The target was a plasmid stabilization protein from the Terrabacteria group, or possibly one domain of it, and the binder was a nanobody.

Target: MKPPRDELLRAALRRFAANPRDPLLRPHKLKGELGDYWAFSVDDDLRVLFRWDGDVCFLVGIGTHDEVY

Starting nanobody: EVQLVESGGGVVQPGGSLRLSCAASGFTFSDYVMYWYRQAAGIERELIAAIRTSGALIMVDSVKGRFTISRDNSENTMYLQMNSLRAEDTGLYYCARGYTDGKNGGGGDGELSWGQGTLVTVSS

Folding the sequences together gives this model.
Amino acid sequence: MKPPRDELLRAALRRFAANPRDPLLRPHKLKGELGDYWAFSVDDDLRVLFRWDGDVCFLVGIGTHDEVY
Amino acid sequence: EVQLVESGGGVVQPGGSLRLSCAASGFTFSDYVMYWYRQAAGIERELIAAIRTSGALIMVDSVKGRFTISRDNSENTMYLQMNSLRAEDTGLYYCARGYTDGKNGGGGDGELSWGQGTLVTVSS
């Protein structure tokens, strides 16, 4: 059975907080107008956008693949 | 046995400040990533901040410049300093223990361990 999306989001956020560079999250820098942001994957479609300000990571939003790319 | 006890909640006016504490026991506090979540009425708990074992921070953008998360490993305590409080910050605030940072964390399917919550009410 597929877990609920909110459960997948919470799990991905826990994993991200433990290691923002975790390769299973596929973190990557965005391009174009969003070029100051990064994204990591919650599932095949949902992404979390974040940015760095010094050593602090700010979670700025959530979007689908089509909304982010 | 893992125990997390939040304290410091209360009623404040908009623009006010509160400092929440999360006293931890039953595990090696310094090995774990620690989290603050909040839950407004009728809404799922939402992550607002995390602090890694290194002290590095993850925060939601909506609390940028207003909230500060910190930890004191010698006291087994995590803190949330909340400034410039707004009505939208009203809710039940939970601390949580997550993964070990770089030790056992990669293998965790990771249900969080939760405290009981401390209520913050921002009311004019």

Numbering is sequential along each chain, not by an antibody scheme. All structures and binding effects were computed, not measured.

The target's site combined an arginine-rich helical face (R10, L13, R14, R15, F16, A17, A18) with an exposed strand, V56 to V60. Nanobody L57, M59 and D61 paired with that strand through backbone hydrogen bonds, while Y35, R52 and CDR3 met the helix. Each mutant was built on and compared with the incumbent, the best design so far.

## Mutant 1: R52V

Predicted binding under R52V was impaired. The CDR2 arginine had hydrogen-bonded to the backbone of target A17 and A18 and rested against P20. Valine's side chain cannot donate those bonds, which may explain why the mutant could not be placed confidently.

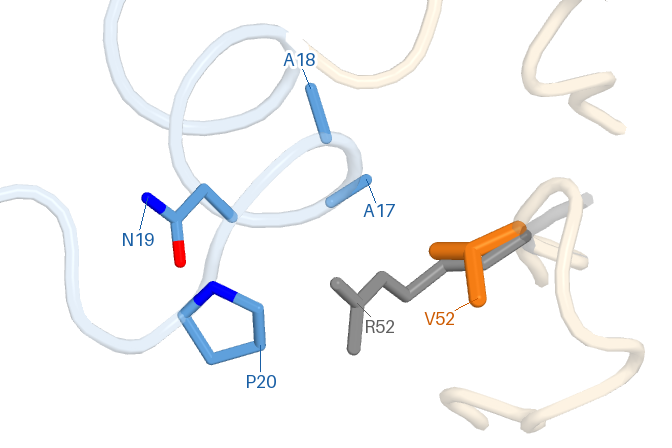
R52V overlaid on the earlier pose, with the old side chain gray, the new one orange and target A17 to P20 blue. These views use one predicted model apiece and draw its polar contacts as dashes; a bond that most other predictions lack is treated as absent in the text.

## Mutant 2: A50L, D101W

A50L with D101W made predicted binding weaker. A50 in CDR2 and D101 in CDR3 had only grazed target A17 and A18, respectively. No reliable pose emerged, perhaps because one or both larger side chains crowded the helix.

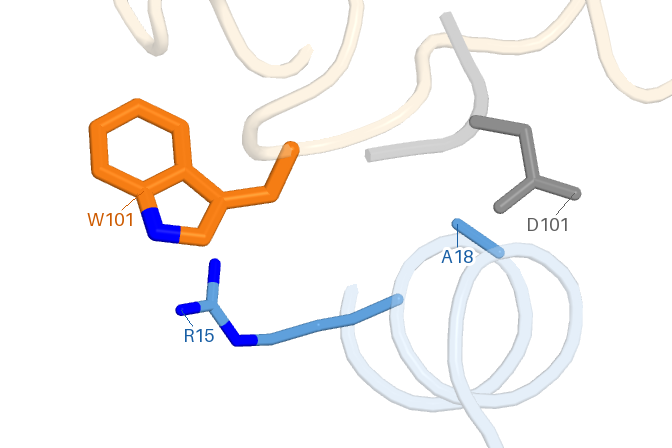
D101W overlaid on the earlier pose, beside target R15 and A18.

## Mutant 3: D101P, G106S

With D101P and G106S, modelled target engagement was comparable to the incumbent's. The proline made no steady contact, and serine, like glycine, just brushed target R15. Binder G108 gained a hydrogen bond to target R14 while binder D61 lost its salt bridge to target R51, possibly an even trade. Neither substitution was kept.

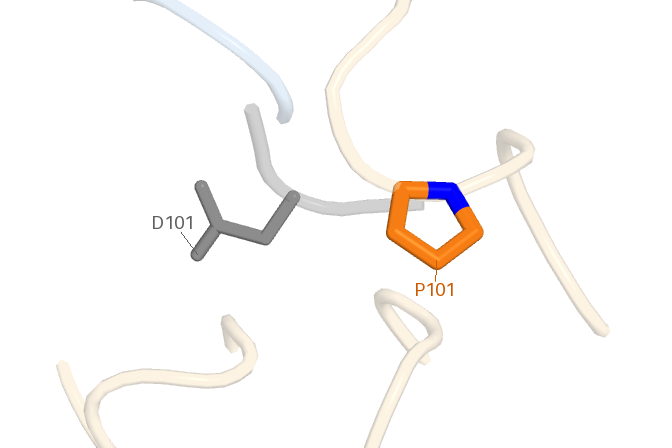
D101P, with the old binder overlaid on the new pose.

## Mutant 4: D101P, G110L

Relative to the incumbent, D101P with G110L weakened the predicted interaction. The backbone of G110 in CDR3 had hydrogen-bonded to target R14, and the mutant had no dependable pose. Since D101P was tolerated in mutant 3, leucine was the likelier cause, perhaps by restricting the loop.

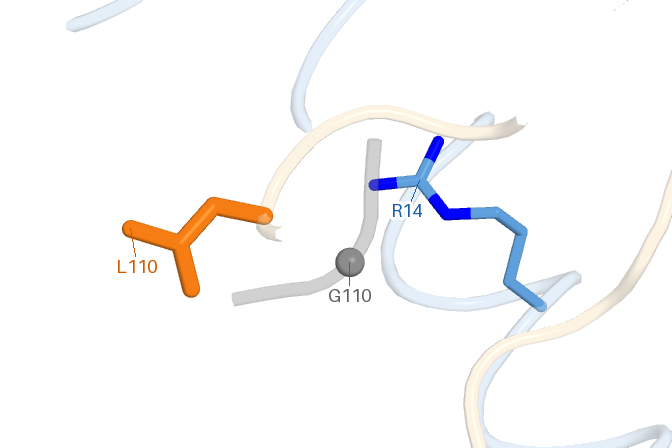
G110L overlaid on the earlier pose, beside target R14.

## Mutant 5: Y35F, R52G

Carrying Y35F and R52G, the modelled complex appeared less stable. Y35 in CDR1 had hydrogen-bonded to the backbone of target R14. Removing its hydroxyl and the R52 side chain presumably cost both anchors on the helix, and the pose became uncertain.

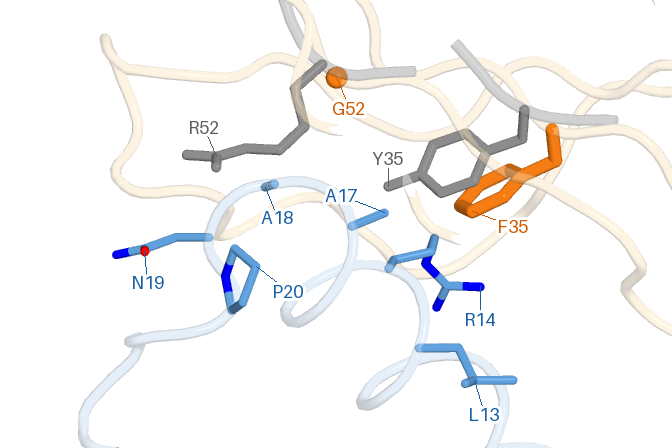
Y35F and R52G beside target L13, R14 and A17 to P20.

## Mutant 6: A56K, L57R

Predicted binding under A56K and L57R was preserved. Lysine, like alanine, only skimmed target D55. Arginine kept leucine's contact with target V56 and backbone pairing with C57, and also paired with D55. Strand pairing uses the main chain, which probably explains this tolerance in CDR2. The incumbent stayed.

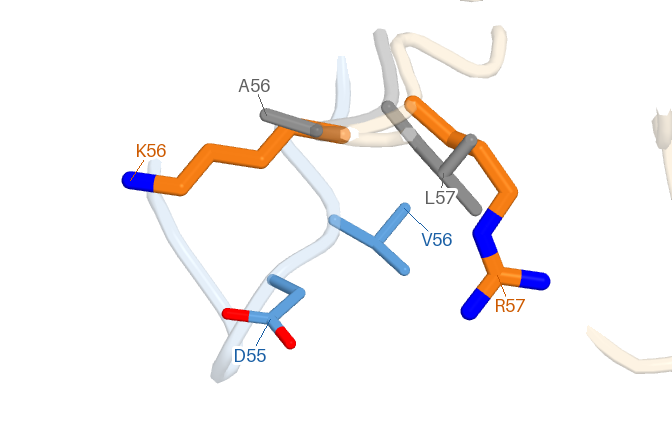
L57R and A56K beside target D55 and V56.

## Mutant 7: I58L

I58L made predicted binding no different. Leucine sat against target F16, A17 and L59 as isoleucine had, and also reached C57. This hydrophobic patch between helix and strand apparently accepted either isomer, and isoleucine stayed.

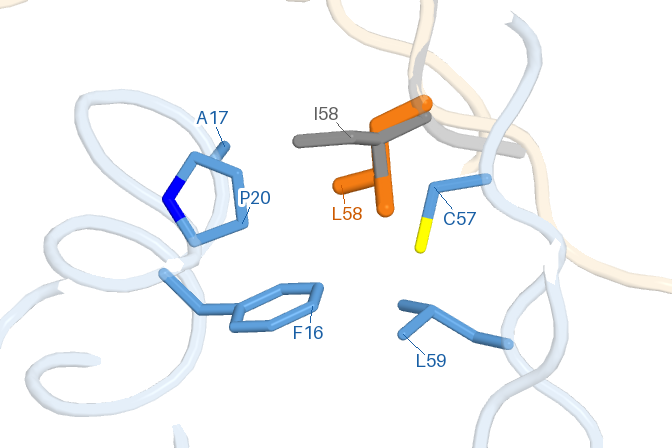
I58L among target F16, A17, P20, C57 and L59.

## Mutant 8: A56G, G98D

A56G with G98D improved modelled target engagement, and this mutant became the incumbent. G56 made no steady contact, while D98 in CDR3 came into light contact with target R14. Charge complementarity may have helped, although neither substitution was isolated, and binder V33 and Y35 lost helix contacts.

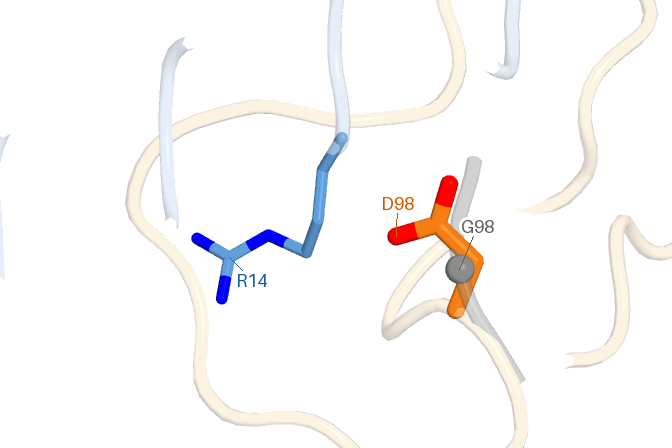
G98D beside target R14.

## Mutant 9: R52T, G105Y

Relative to the incumbent, R52T with G105Y made the predicted interaction weaker. No trustworthy pose remained. G105 had made no steady contact, so the likelier cause was threonine, too short to replace arginine's hydrogen bond to target A17.

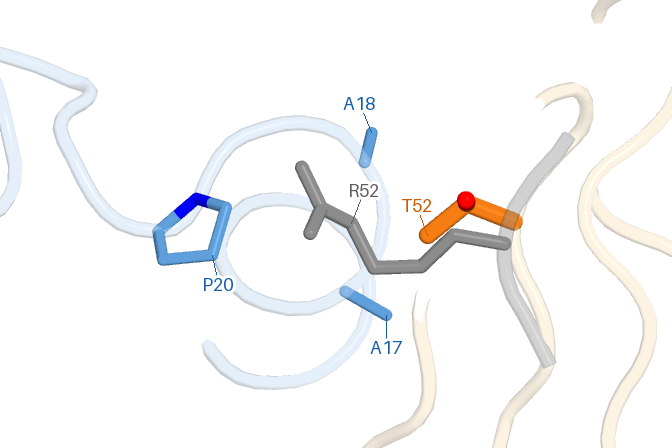
R52T beside target A17, A18 and P20.

## Mutant 10: G56Y, D98R

Carrying G56Y and D98R, the modelled complex appeared far less stable. D98R put a positive charge where aspartate had approached target R14, and tyrosine added bulk to CDR2. Repulsion and crowding were both plausible, but there was no reliable pose to check.

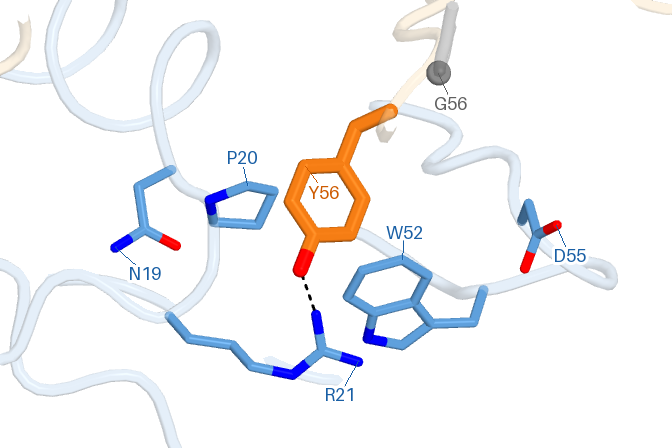
G56Y near target N19, P20, R21, W52 and D55.

## Mutant 11: F29I

Predicted binding under F29I was improved, and the substitution was carried forward. Neither residue at this CDR1 position held a target contact, but binder V33 regained its contact with target A17. The effect was presumably indirect, perhaps through the loop's conformation.

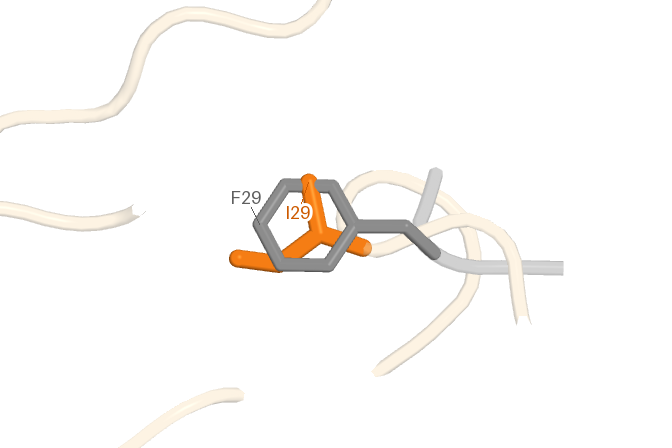
F29I, with no target residue close enough to draw.

## Mutant 12: R52K, D98E

R52K with D98E made predicted binding far weaker. Lysine lost the hydrogen bond to target A17, and glutamate merely brushed target R14, with which D98 had by now formed a salt bridge. Both charges were conserved, so side-chain geometry seemed to matter at one or both positions.

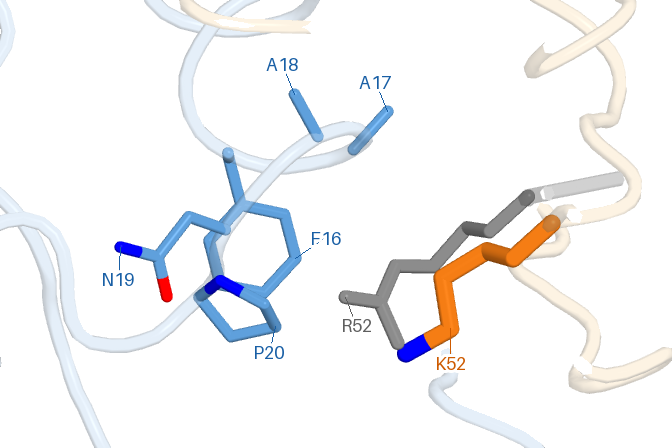
R52K beside target F16 to P20.

## Mutant 13: I58R

With I58R, modelled target engagement fell sharply. Isoleucine had nestled against target F16, A17 and L59, and the mutant could not be confidently placed. Burying a long, charged side chain in that nonpolar patch was probably too costly.

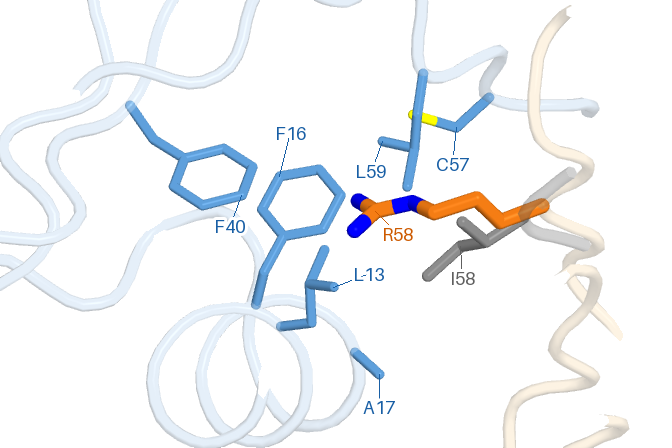
I58R overlaid on the earlier pose, among target L13, F16, A17, F40, C57 and L59.

## Mutant 14: I58L, G107D

Relative to the incumbent, I58L with G107D weakened the predicted interaction. Leucine again filled the hydrophobic patch, while aspartate lost glycine's light touch on target R14, and binder L47 left target L13. I58L had been neutral in an earlier background, which pointed to G107D, an acid that found no salt bridge despite the nearby arginines.

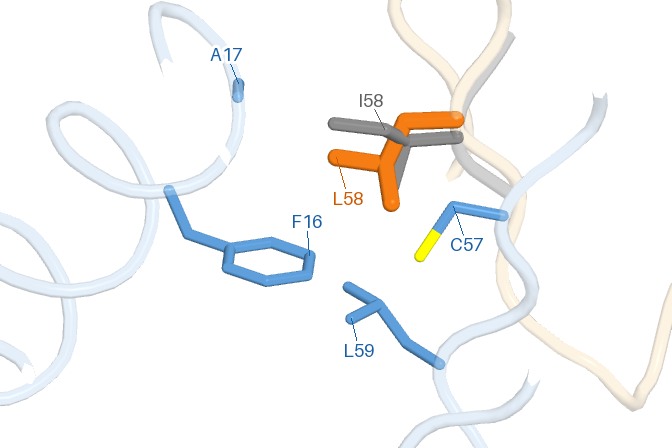
I58L among target F16, A17, C57 and L59.

## Mutant 15: T100G, G105Y

Carrying T100G and G105Y, the modelled complex appeared more stable, and both were kept. G100 only grazed target A18, and Y105 held no contact. However, binder R52 and G102 gained hydrogen bonds to the target A18 backbone, and binder N104 settled against target R15. This suggested a rearranged CDR3, attributable only to the pair.

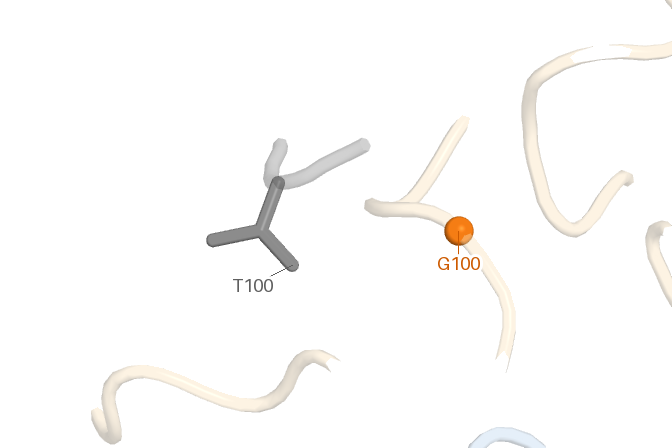
T100G, with the old binder overlaid on the new pose.

## Mutant 16: N104V, L112Y

Predicted binding under N104V and L112Y was severely impaired. Valine lost the contact with target R15, and tyrosine only skimmed target R14, where leucine had sat firmly. The hydrogen bonds to target A18 also went, as did the salt bridge from binder D109 to target R10, suggesting a wider disturbance of CDR3.

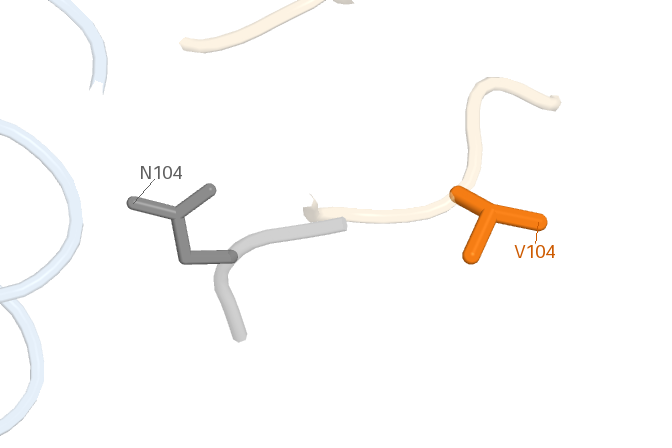
N104V, with the old binder overlaid on the new pose.

## Mutant 17: G106K

G106K made predicted binding no different and was not kept. Lysine held no target contact. Binder G102 and N104 lost their helix contacts, perhaps offset by a hydrogen bond from the binder's G110 backbone to target R14.

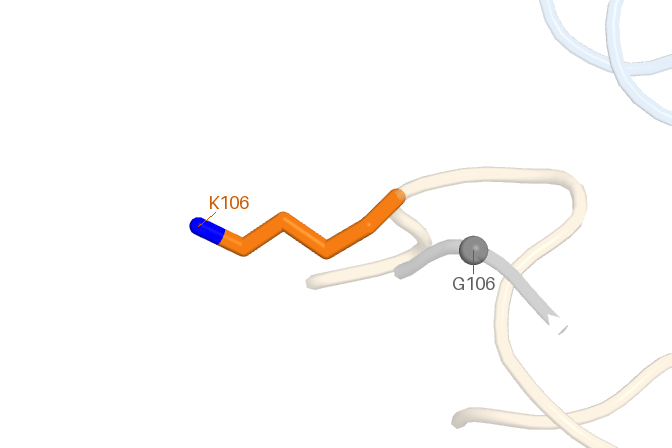
G106K, with the old binder overlaid on the new pose.

## Mutant 18: Y99H, G107I

With Y99H and G107I, modelled target engagement was comparable, and the incumbent stayed. Histidine, like tyrosine, just brushed target R14, while isoleucine reached target P3, E7 and L8. Binder Y105 and W114 gained contacts as G102, N104 and D109 lost theirs, apparently another even exchange.

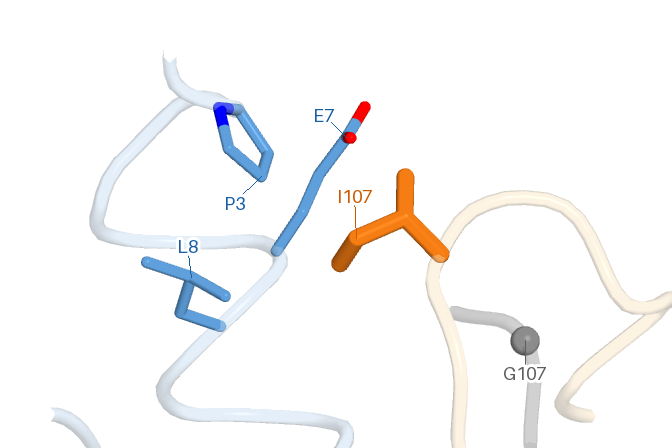
G107I near target P3, E7 and L8, with the old binder overlaid on the new pose.

## The final design and what the target wants

The best design was mutant 15, carrying F29I, A56G, G98D, T100G and G105Y. Its interface was confidently modelled, and its predicted binding was far better than the start's.

Final nanobody: EVQLVESGGGVVQPGGSLRLSCAASGFTISDYVMYWYRQAAGIERELIAAIRTSGGLIMVDSVKGRFTISRDNSENTMYLQMNSLRAEDTGLYYCARDYGDGKNYGGGDGELSWGQGTLVTVSS

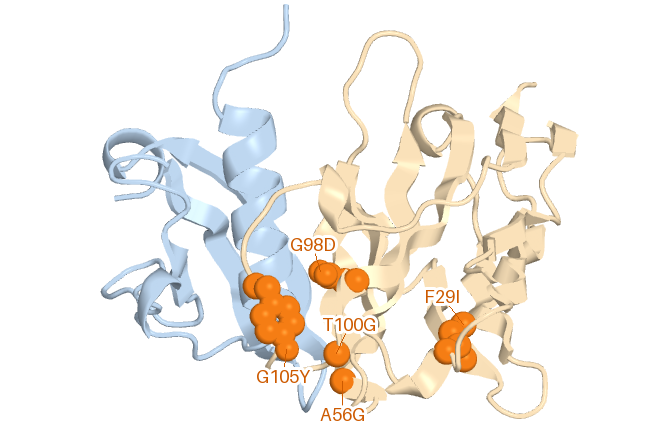
The final complex, with the target pale blue, the binder pale orange and side chains that differ from the start as orange spheres.

The predictions favor a binder that pairs with the target strand through the backbone of positions 57, 59 and 61, and covers target F16, A17 and L59 with isoleucine or leucine at 58. They favor arginine at binder position 52 for hydrogen bonding to the helix backbone: every mutant replacing it fared worse, though only valine was tested alone.

Against target R10, R14 and R15, they favor a glycine-rich CDR3 with well-placed acids, D98 and D109, supported by N104 and L112. Isoleucine at binder position 29 is favored despite lacking direct contact, while 57 and 106 accept other side chains.

The clearest thing to avoid in the binder is arginine at 58. Paired substitutions also caution against bulk at 50 or 110, a longer or positive side chain at 98, and replacing N104 and L112 together.